Shaping a minibinder for a Roseobacteraceae methyltransferase domain

We start with a 63-residue, three-helix minibinder lying against a methyltransferase domain-containing protein from Roseobacteraceae. The structures and binding effects we discuss may be plausible, but all are computed, and none is measured.

The target sequence is: MCHAALASLPVTEPERVLDAGCGSGAMSAALLQDLPAPPELHLLDLSPQMLAEAAARLPLETIRHQGMLGGGPLPCPPFSRILCAHVIEHCPDPLPPLQWLHEHLAPCGQLILVVSKPHWCTALLRWRWGNAAYHPEQVLGLLQQSGFINVEIRPNRKGPPSRTSCGYLARRA

The starting binder is: QSIREELEELLELFAEKAERRYGEPIPDEYIEERIEFFFNNIPEEQQEEGIEDLREVIEERFQ

The two are predicted to dock like this:
């Protein structure tokens, strides 16, 4: 059965959005400028200090979860949109975290993902114990293996981030 | 300020932000190893641009 976008996103309810690995909240802050109405915004991070900083930075009440991707289901309904920036670089295996993101999206929900690309800057900053980088083709394959559809590669347009990281859009069926 | 001094300041900033973000300290040898990597691998004529590139990457990572 084909899931129409209208059936999955009723106009009368606010979006439920997750910032997975939110850090200081920069991804959420950027998203809020583009949304027509404030969402029910959830923040997930291992660091309680980062959760506090993100909550203080953002101009709305947030629902905060201390934890990691792949750490078990969140006690809430699925999300229409998940933001995830610079998180899978720190996972020994990127598939379980990506599958976790997929499982937490509502049908037709969107993932917005940012991942470091191989570059001398990313190599320079690499820790001996981690901080991987991935070519866009590798991320595309990982997203497809995790069950995402409609994967789009959205490179940065200029400057060093355009050479050192890449954005991706993907959907859950 | 010399390129070496700028690089050291950036790597110390990265180490401080990474420790705050991820909860694990960056060892002092990391900074020295990365300084050596930079000067051994980045041609002299590219080093000023390289410092600016590195600054923007760190800022994007921890904004």
């Amino acid at each position: 059965m084909c899931h129409a976008a209208l059936a999955s996103l009723p106009v009368t309810e606010p979006e439920r959005v997750l910032d997975a690995g939110c850090g200081s909240g920069a991804m959420s802050a950027a998203l809020l400028q583009d949304l027509p109405a404030p969402p029910e915004l959830h923040l997930l991070d291992l660091s309680p200090q980062m959760l506090a900083e993100a909550a203080a930075r953002l101009p709305l009440e947030t629902i905060r979860h201390q934890g990691m991707l792949g750490g078990g289901p969140l006690p809430c309904p699925p999300f229409s949109r998940i933001l995830c920036a610079h998180v899978i670089e720190h996972c020994p295996d990127p598939l379980p975290p990506l599958q976790w993101l997929h499982e937490h999206l509502a049908p037709c929900g969107q993932l917005i993902l940012v991942v470091s690309k191989p570059h001398w800057c990313t190599a320079l900053l690499r820790w001996r114990w981690g901080n991987a980088a991935y070519h866009p083709e590798q991320v595309l394959g990982l997203l497809q293996q995790s069950g995402f559809i409609n994967v789009e590669i959205r490179p940065n347009r200029k400057g060093p981030p355009s050479r050192t990281s890449c954005g991706y859009l993907a959907r859950r069926a | 300020q010399s390129i070496r001094e700028e690089l050291e300041e950036l790597l110390e900033l990265f180490a401080e932000k990474a420790e705050r973000r991820y909860g694990e300290p960056i060892p002092d040898e990391y900074i020295e190893e990365r300084i050596e990597f930079f000067f051994n691998n980045i041609p002299e004529e590219q080093q000023e641009e390289g410092i600016e590139d590195l600054r923007e990457v760190i800022e994007e990572r921890f904004q």

The binder's first helix reaches the target's M50, E53 and H90. Its second lies along a largely hydrophobic target helix carrying W120, L124, L125 and W127. Its third touches that helix too, along with the target's H86, S116 and the loop around R163. Mutations are always in the binder, and the partners they touch belong to the target.

We begin with F14N and E56F. F14 rests against the target's L125, and E56 against P160. Computed binding goes down. N14 still touches L125 and F56 adds P161, but the first helix loses its packing on the target's M50 and H90. A polar asparagine is probably a poor partner for leucine, though either mutation could be responsible.

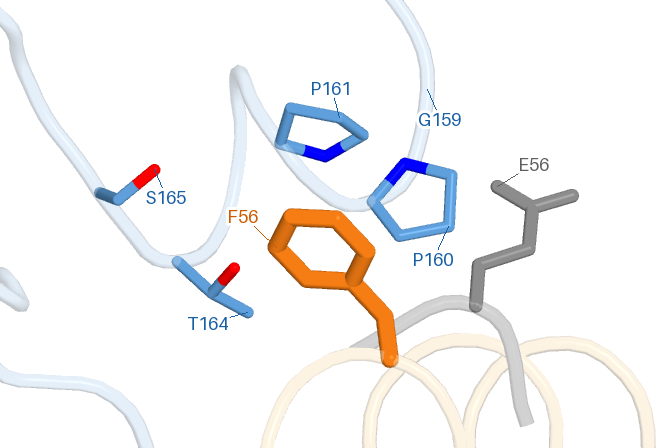
E56F beside the target's P160 and P161, with the old side chain gray, the new one orange and target residues blue. Each close-up shows one of several predicted models, with close polar atoms joined by dashes; a bond that most other predictions lack is treated as absent in the text.

Back on the starting design, we try I26D, I42V and R61Q. I26 touches the target's W127, I42 touches W120, and R61 lies against H86 while hydrogen-bonding to S116 and N131. This design ranks worse. V42 keeps W120, but D26 finds no steady partner and Q61 only grazes S116. The lost packing and hydrogen bonds may explain the drop.

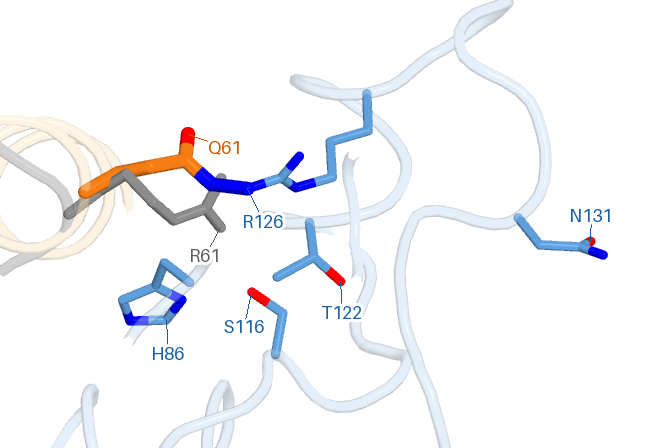
R61Q with the target's H86, S116 and N131.

Next come E33G, I42A and I58Y. E33 has no lasting contact, while I42 meets the target's W120 and I58 meets L125. Computed binding falls sharply, and the binder cannot be placed reliably. Glycine may loosen the second helix, alanine covers little of a tryptophan, and tyrosine may crowd its site.

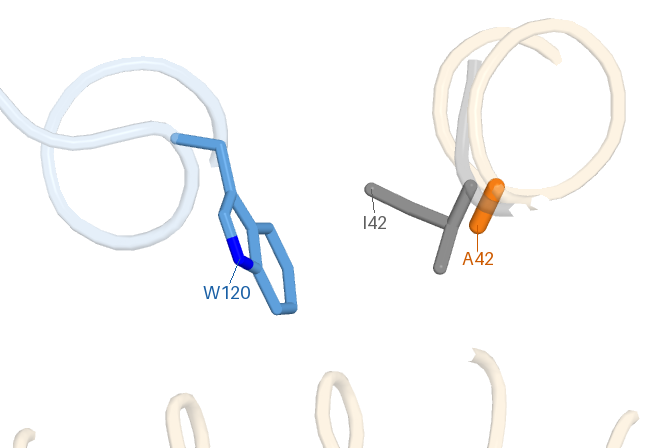
I42A near the target's W120, with the variant laid onto the earlier pose.

Now consider R21F with E60I. R21 forms a salt bridge with the target's D45, hydrogen-bonds to the G21 backbone and touches G23 and M50. E60 hydrogen-bonds to H86 and touches P161. The pair is predicted to impair binding. The binder shifts, leaving F21 against H90 and I60 without a steady partner. Neither hydrophobic side chain can supply the old polar bonds, which is the likely cost.

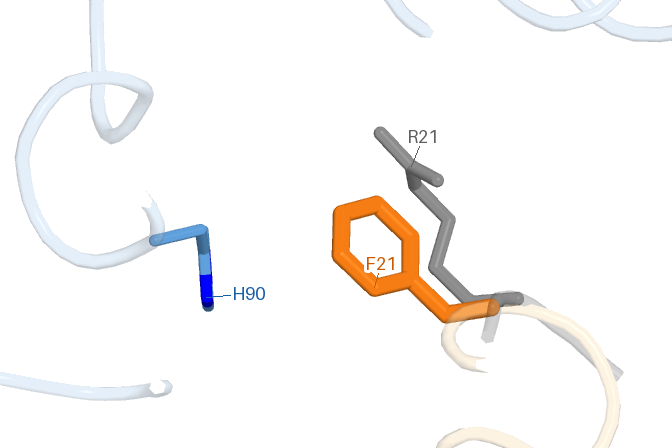
R21F and the target's H90, with the old binder laid onto the new pose.

We then combine F14L, I26D and I42V, at positions touching the target's L125, W127 and W120 respectively. The design ranks better and becomes the best design so far. The binder settles differently: L14 touches both L125 and W129, D26 forms a salt bridge with R128 and lies against W129, and V42 leaves W120. The binder's A18 also reaches W129. I26D and I42V ranked worse alongside R61Q, so their value seems to depend on their company and the pose.

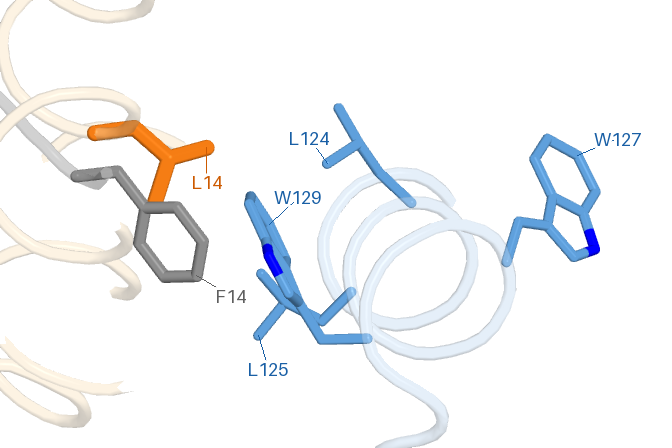
F14L among the target's L124, L125, W127 and W129.

To this we add F39Y, Q46K and R61Q. F39 and Q46 make no steady contact, while R61 now hydrogen-bonds to the target's H86, S116 and T164 backbone. Computed binding goes up, and we keep all three. Q61 retains packing on H86 and the bond to S116, and the other two still have no partner. The contacts do not explain the gain.

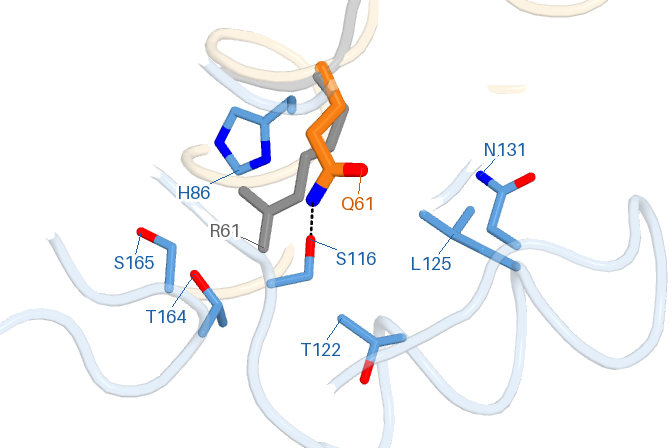
R61Q with the target's H86, S116 and T164.

The next design carries Y30F and V57T. Y30 lies against the target's R128, and V57 sits between C121 and T164. It ranks far worse, with no dependable pose. Threonine is close to valine in shape but puts a hydroxyl into a packed site, a possible cause that we cannot yet separate from Y30F.

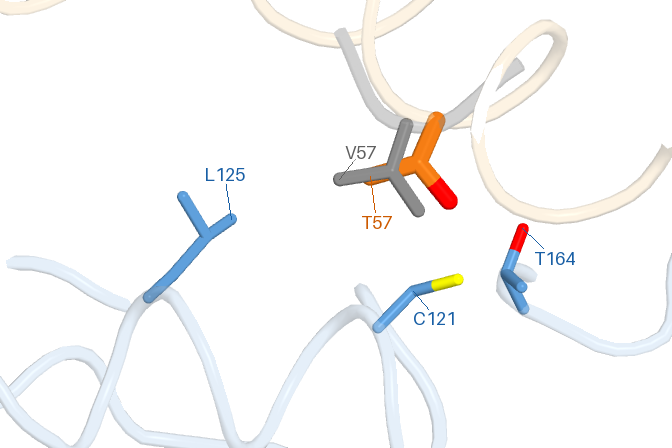
V57T with the target's C121, L125 and T164.

What about V57I with Q61F? V57 touches the target's C121 and T164, and Q61 touches H86 and hydrogen-bonds to S116. This design is predicted to bind more weakly. I57 keeps its partners, and F61 spreads across H86, E89, H90, L125 and N131. Yet the bond to S116 disappears, as does the one from the binder's E60 to H86. Broader contact apparently does not repay those hydrogen bonds.

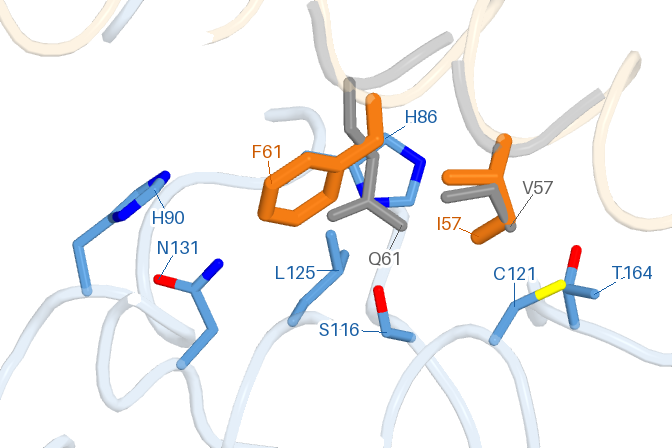
Q61F and V57I with the target's H86, H90, S116, C121 and T164.

We turn to F37N and L54F. F37 covers the target's W120 and L124, and L54 touches W120 and C121. Computed binding goes down. F54 adds L124, but N37 hardly reaches W120. Taking an aromatic ring off this hydrophobic patch may cost more than the larger residue at 54 returns.

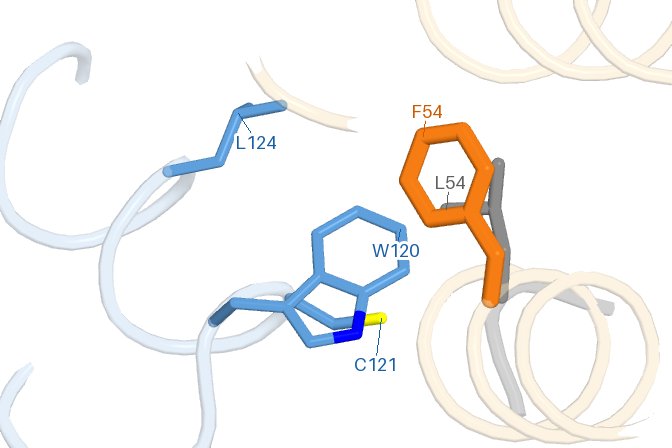
L54F against the target's W120, C121 and L124.

Now we make F38V, E49N and E60H. F38 rests on the target's W120, E49 forms a salt bridge with R163, and E60 hydrogen-bonds to H86 and S165. The design ranks far worse. V38 still touches W120, but the binder's F37 and L54 lose it, while N49 and H60 only brush R163 and H86. Thinner packing and the removal of two well-placed carboxylates probably add up.

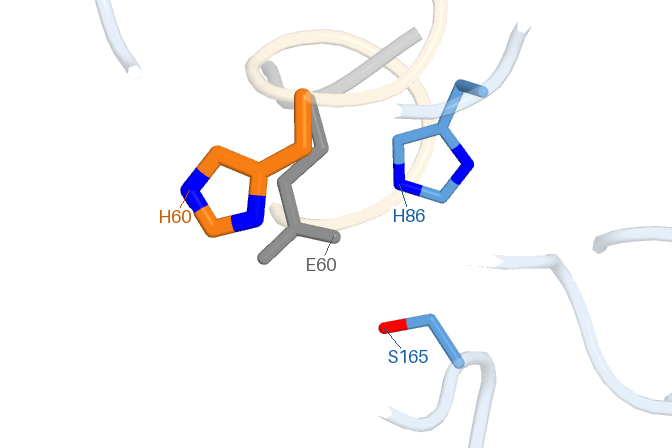
E60H with the target's H86 and S165.

Another design combines G50Q, D53E and Q61F. The binder's G50 just grazes the target's W120, and Q61 bonds to S116. D53 hydrogen-bonds to H119, touches T164 and forms a salt bridge with R163. Computed binding drops steeply, and no reliable pose emerges. Glutamate keeps the charge but may overshoot its partners, glutamine may crowd W120, and phenylalanine cannot bond to S116.

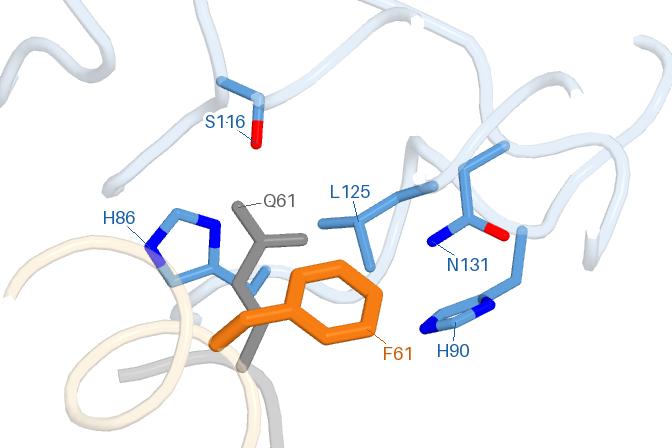
Q61F with the target's H86, H90, S116, L125 and N131.

Next we try D26P, R34E and F38H. D26 pairs with the target's R128 and touches W129, R34 touches L124 close to the like-charged R128, and F38 meets W120. These mutations are predicted to impair binding severely, leaving the pose uncertain. Any benefit from reversing the charge at 34 may be outweighed by removing the acid at 26 and putting a more polar ring beside W120.

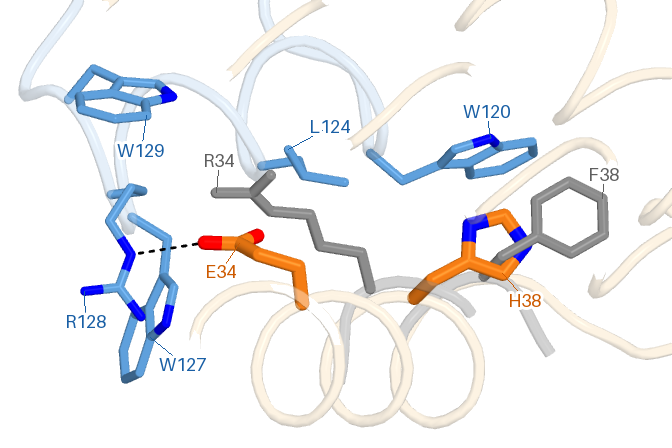
R34E and F38H with the target's W120, L124 and R128.

Then come E60P and F62L. E60 bonds to the target's H86 and S165, and F62 leans on L125. This design ranks far worse and has no trustworthy placement. Proline cannot make those hydrogen bonds and probably distorts the end of the third helix, though the smaller leucine may contribute.

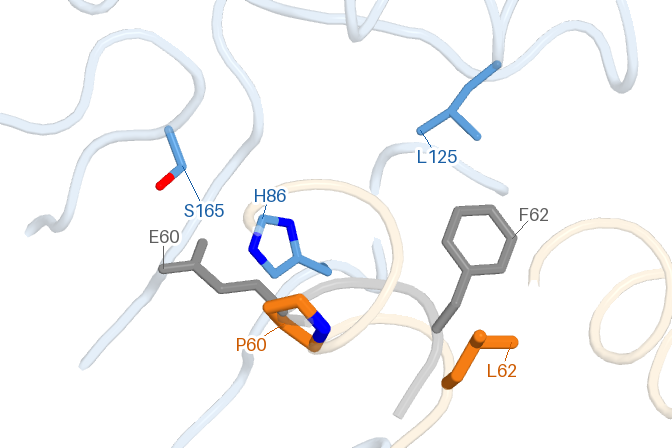
E60P and F62L with the target's H86, L125 and S165.

Consider E16K with R34G. E16 has no steady partner, and R34 touches the target's L124 while sitting near R128. The design is predicted to bind more tightly, and both mutations carry forward. K16 remains without a partner, G34 scarcely touches L124, and the binder's F37 leaves W120. Relief of repulsion from R128 is a plausible reason, although K16 may also matter.

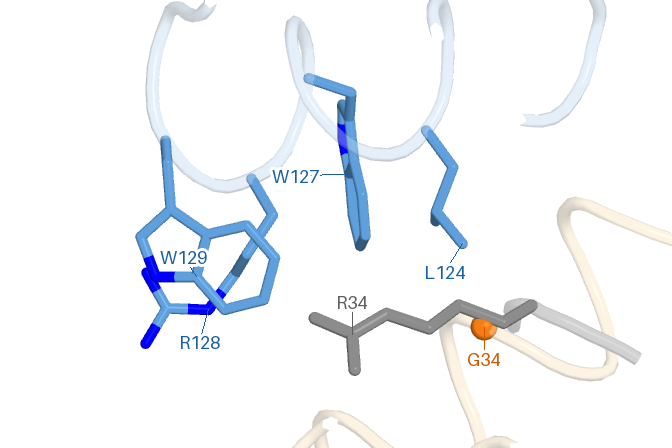
R34G with the target's L124, W127, R128 and W129.

On that background we make L14F, V42W and E56T. Here L14 touches the target's W129, V42 touches W120, and E56 hydrogen-bonds to S162. Computed binding goes far down, and the pose becomes unreliable. The two larger rings may not fit this arrangement, and threonine may be too short to reach S162.

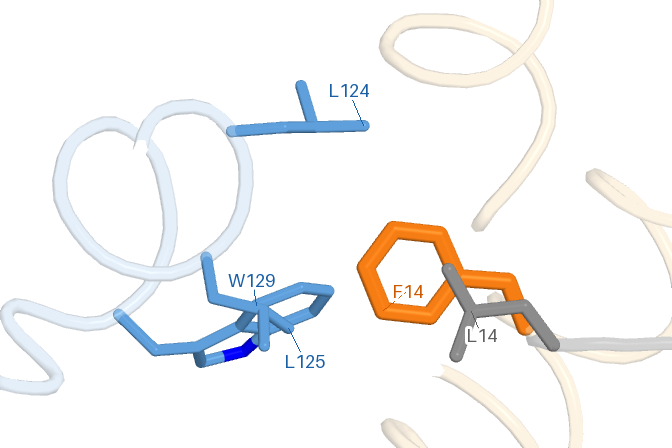
L14F with the target's L124, L125 and W129.

We also try L11M and F38W. L11 only skims the target's L124, while F38 sits on W120. The design ranks far worse. M11 now rests on L124, but W38 leaves W120 and just brushes C121. The binder's L54 loses W120 too, and D26 loses its salt bridge. Tryptophan may be too bulky here; valine, histidine and tryptophan at 38 all appear in much poorer designs, though never alone.

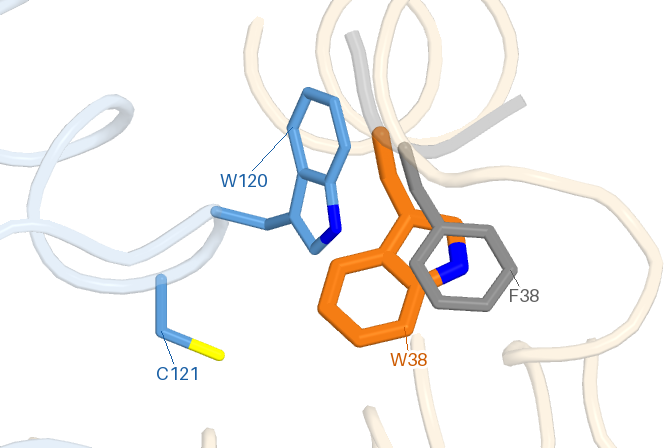
F38W with the target's W120 and C121.

Now take Y30F and E33M. Y30 touches the target's R128, and E33 lies against W127. Computed binding goes up, and we keep both. F30 contacts L124, R128 and W129, M33 stays on W127, and the binder's E29 and N41 gain W127 and W120 respectively. More hydrophobic side chains probably suit this ridge, even though D26 loses its salt bridge and L14 leaves W129. Seeing Y30F in an improved design also points suspicion at V57T for the earlier drop.

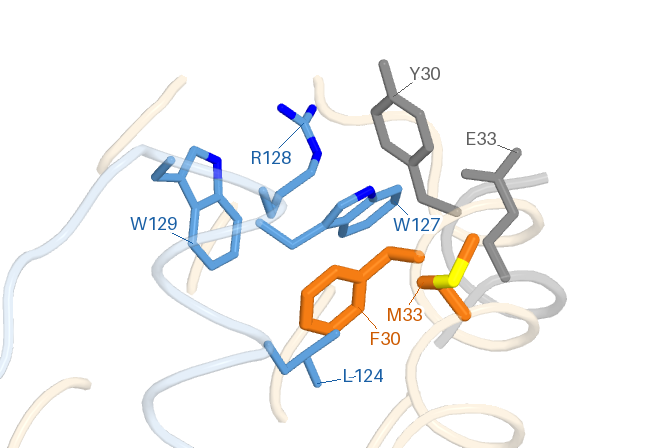
Y30F and E33M against the target's L124, W127, R128 and W129.

This is the best design overall, ranking far better than the start, with a confidently predicted interface. It carries F14L, E16K, I26D, Y30F, E33M, R34G, F39Y, I42V, Q46K and R61Q.

Its sequence is: QSIREELEELLELLAKKAERRYGEPDPDEFIEMGIEFFYNNVPEEKQEEGIEDLREVIEEQFQ

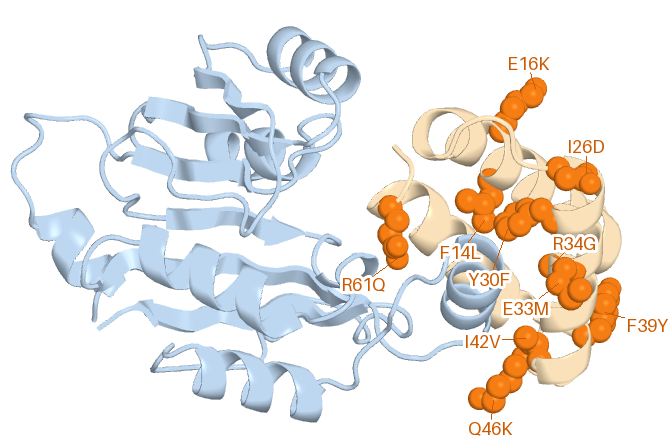
The final complex, with the target pale blue, the binder pale orange and side chains that differ from the start as orange spheres.

So what does this target want? The predictions favor hydrophobic cover for its helix from W120 to W129. The binder's F30, M33 and F37 cover L124 and W127 between them, F38, V42 and L54 surround W120, V57 fits against C121, and A18, Y22, F30 and F62 meet W129. Beside that patch, they favor precise polar partners: the binder's acidic E49, E52 and D53 around R163, E56 bonding to S162, E60 to H86 and S165, and Q61 to S116.

The predictions argue against resizing F38, putting polar residues at 37 or 57, replacing the acid at 60, placing an aromatic ring at 61, or leaving a positive charge at 34 beside the target's R128. Because the mutations always come in groups, each of these preferences remains an inference.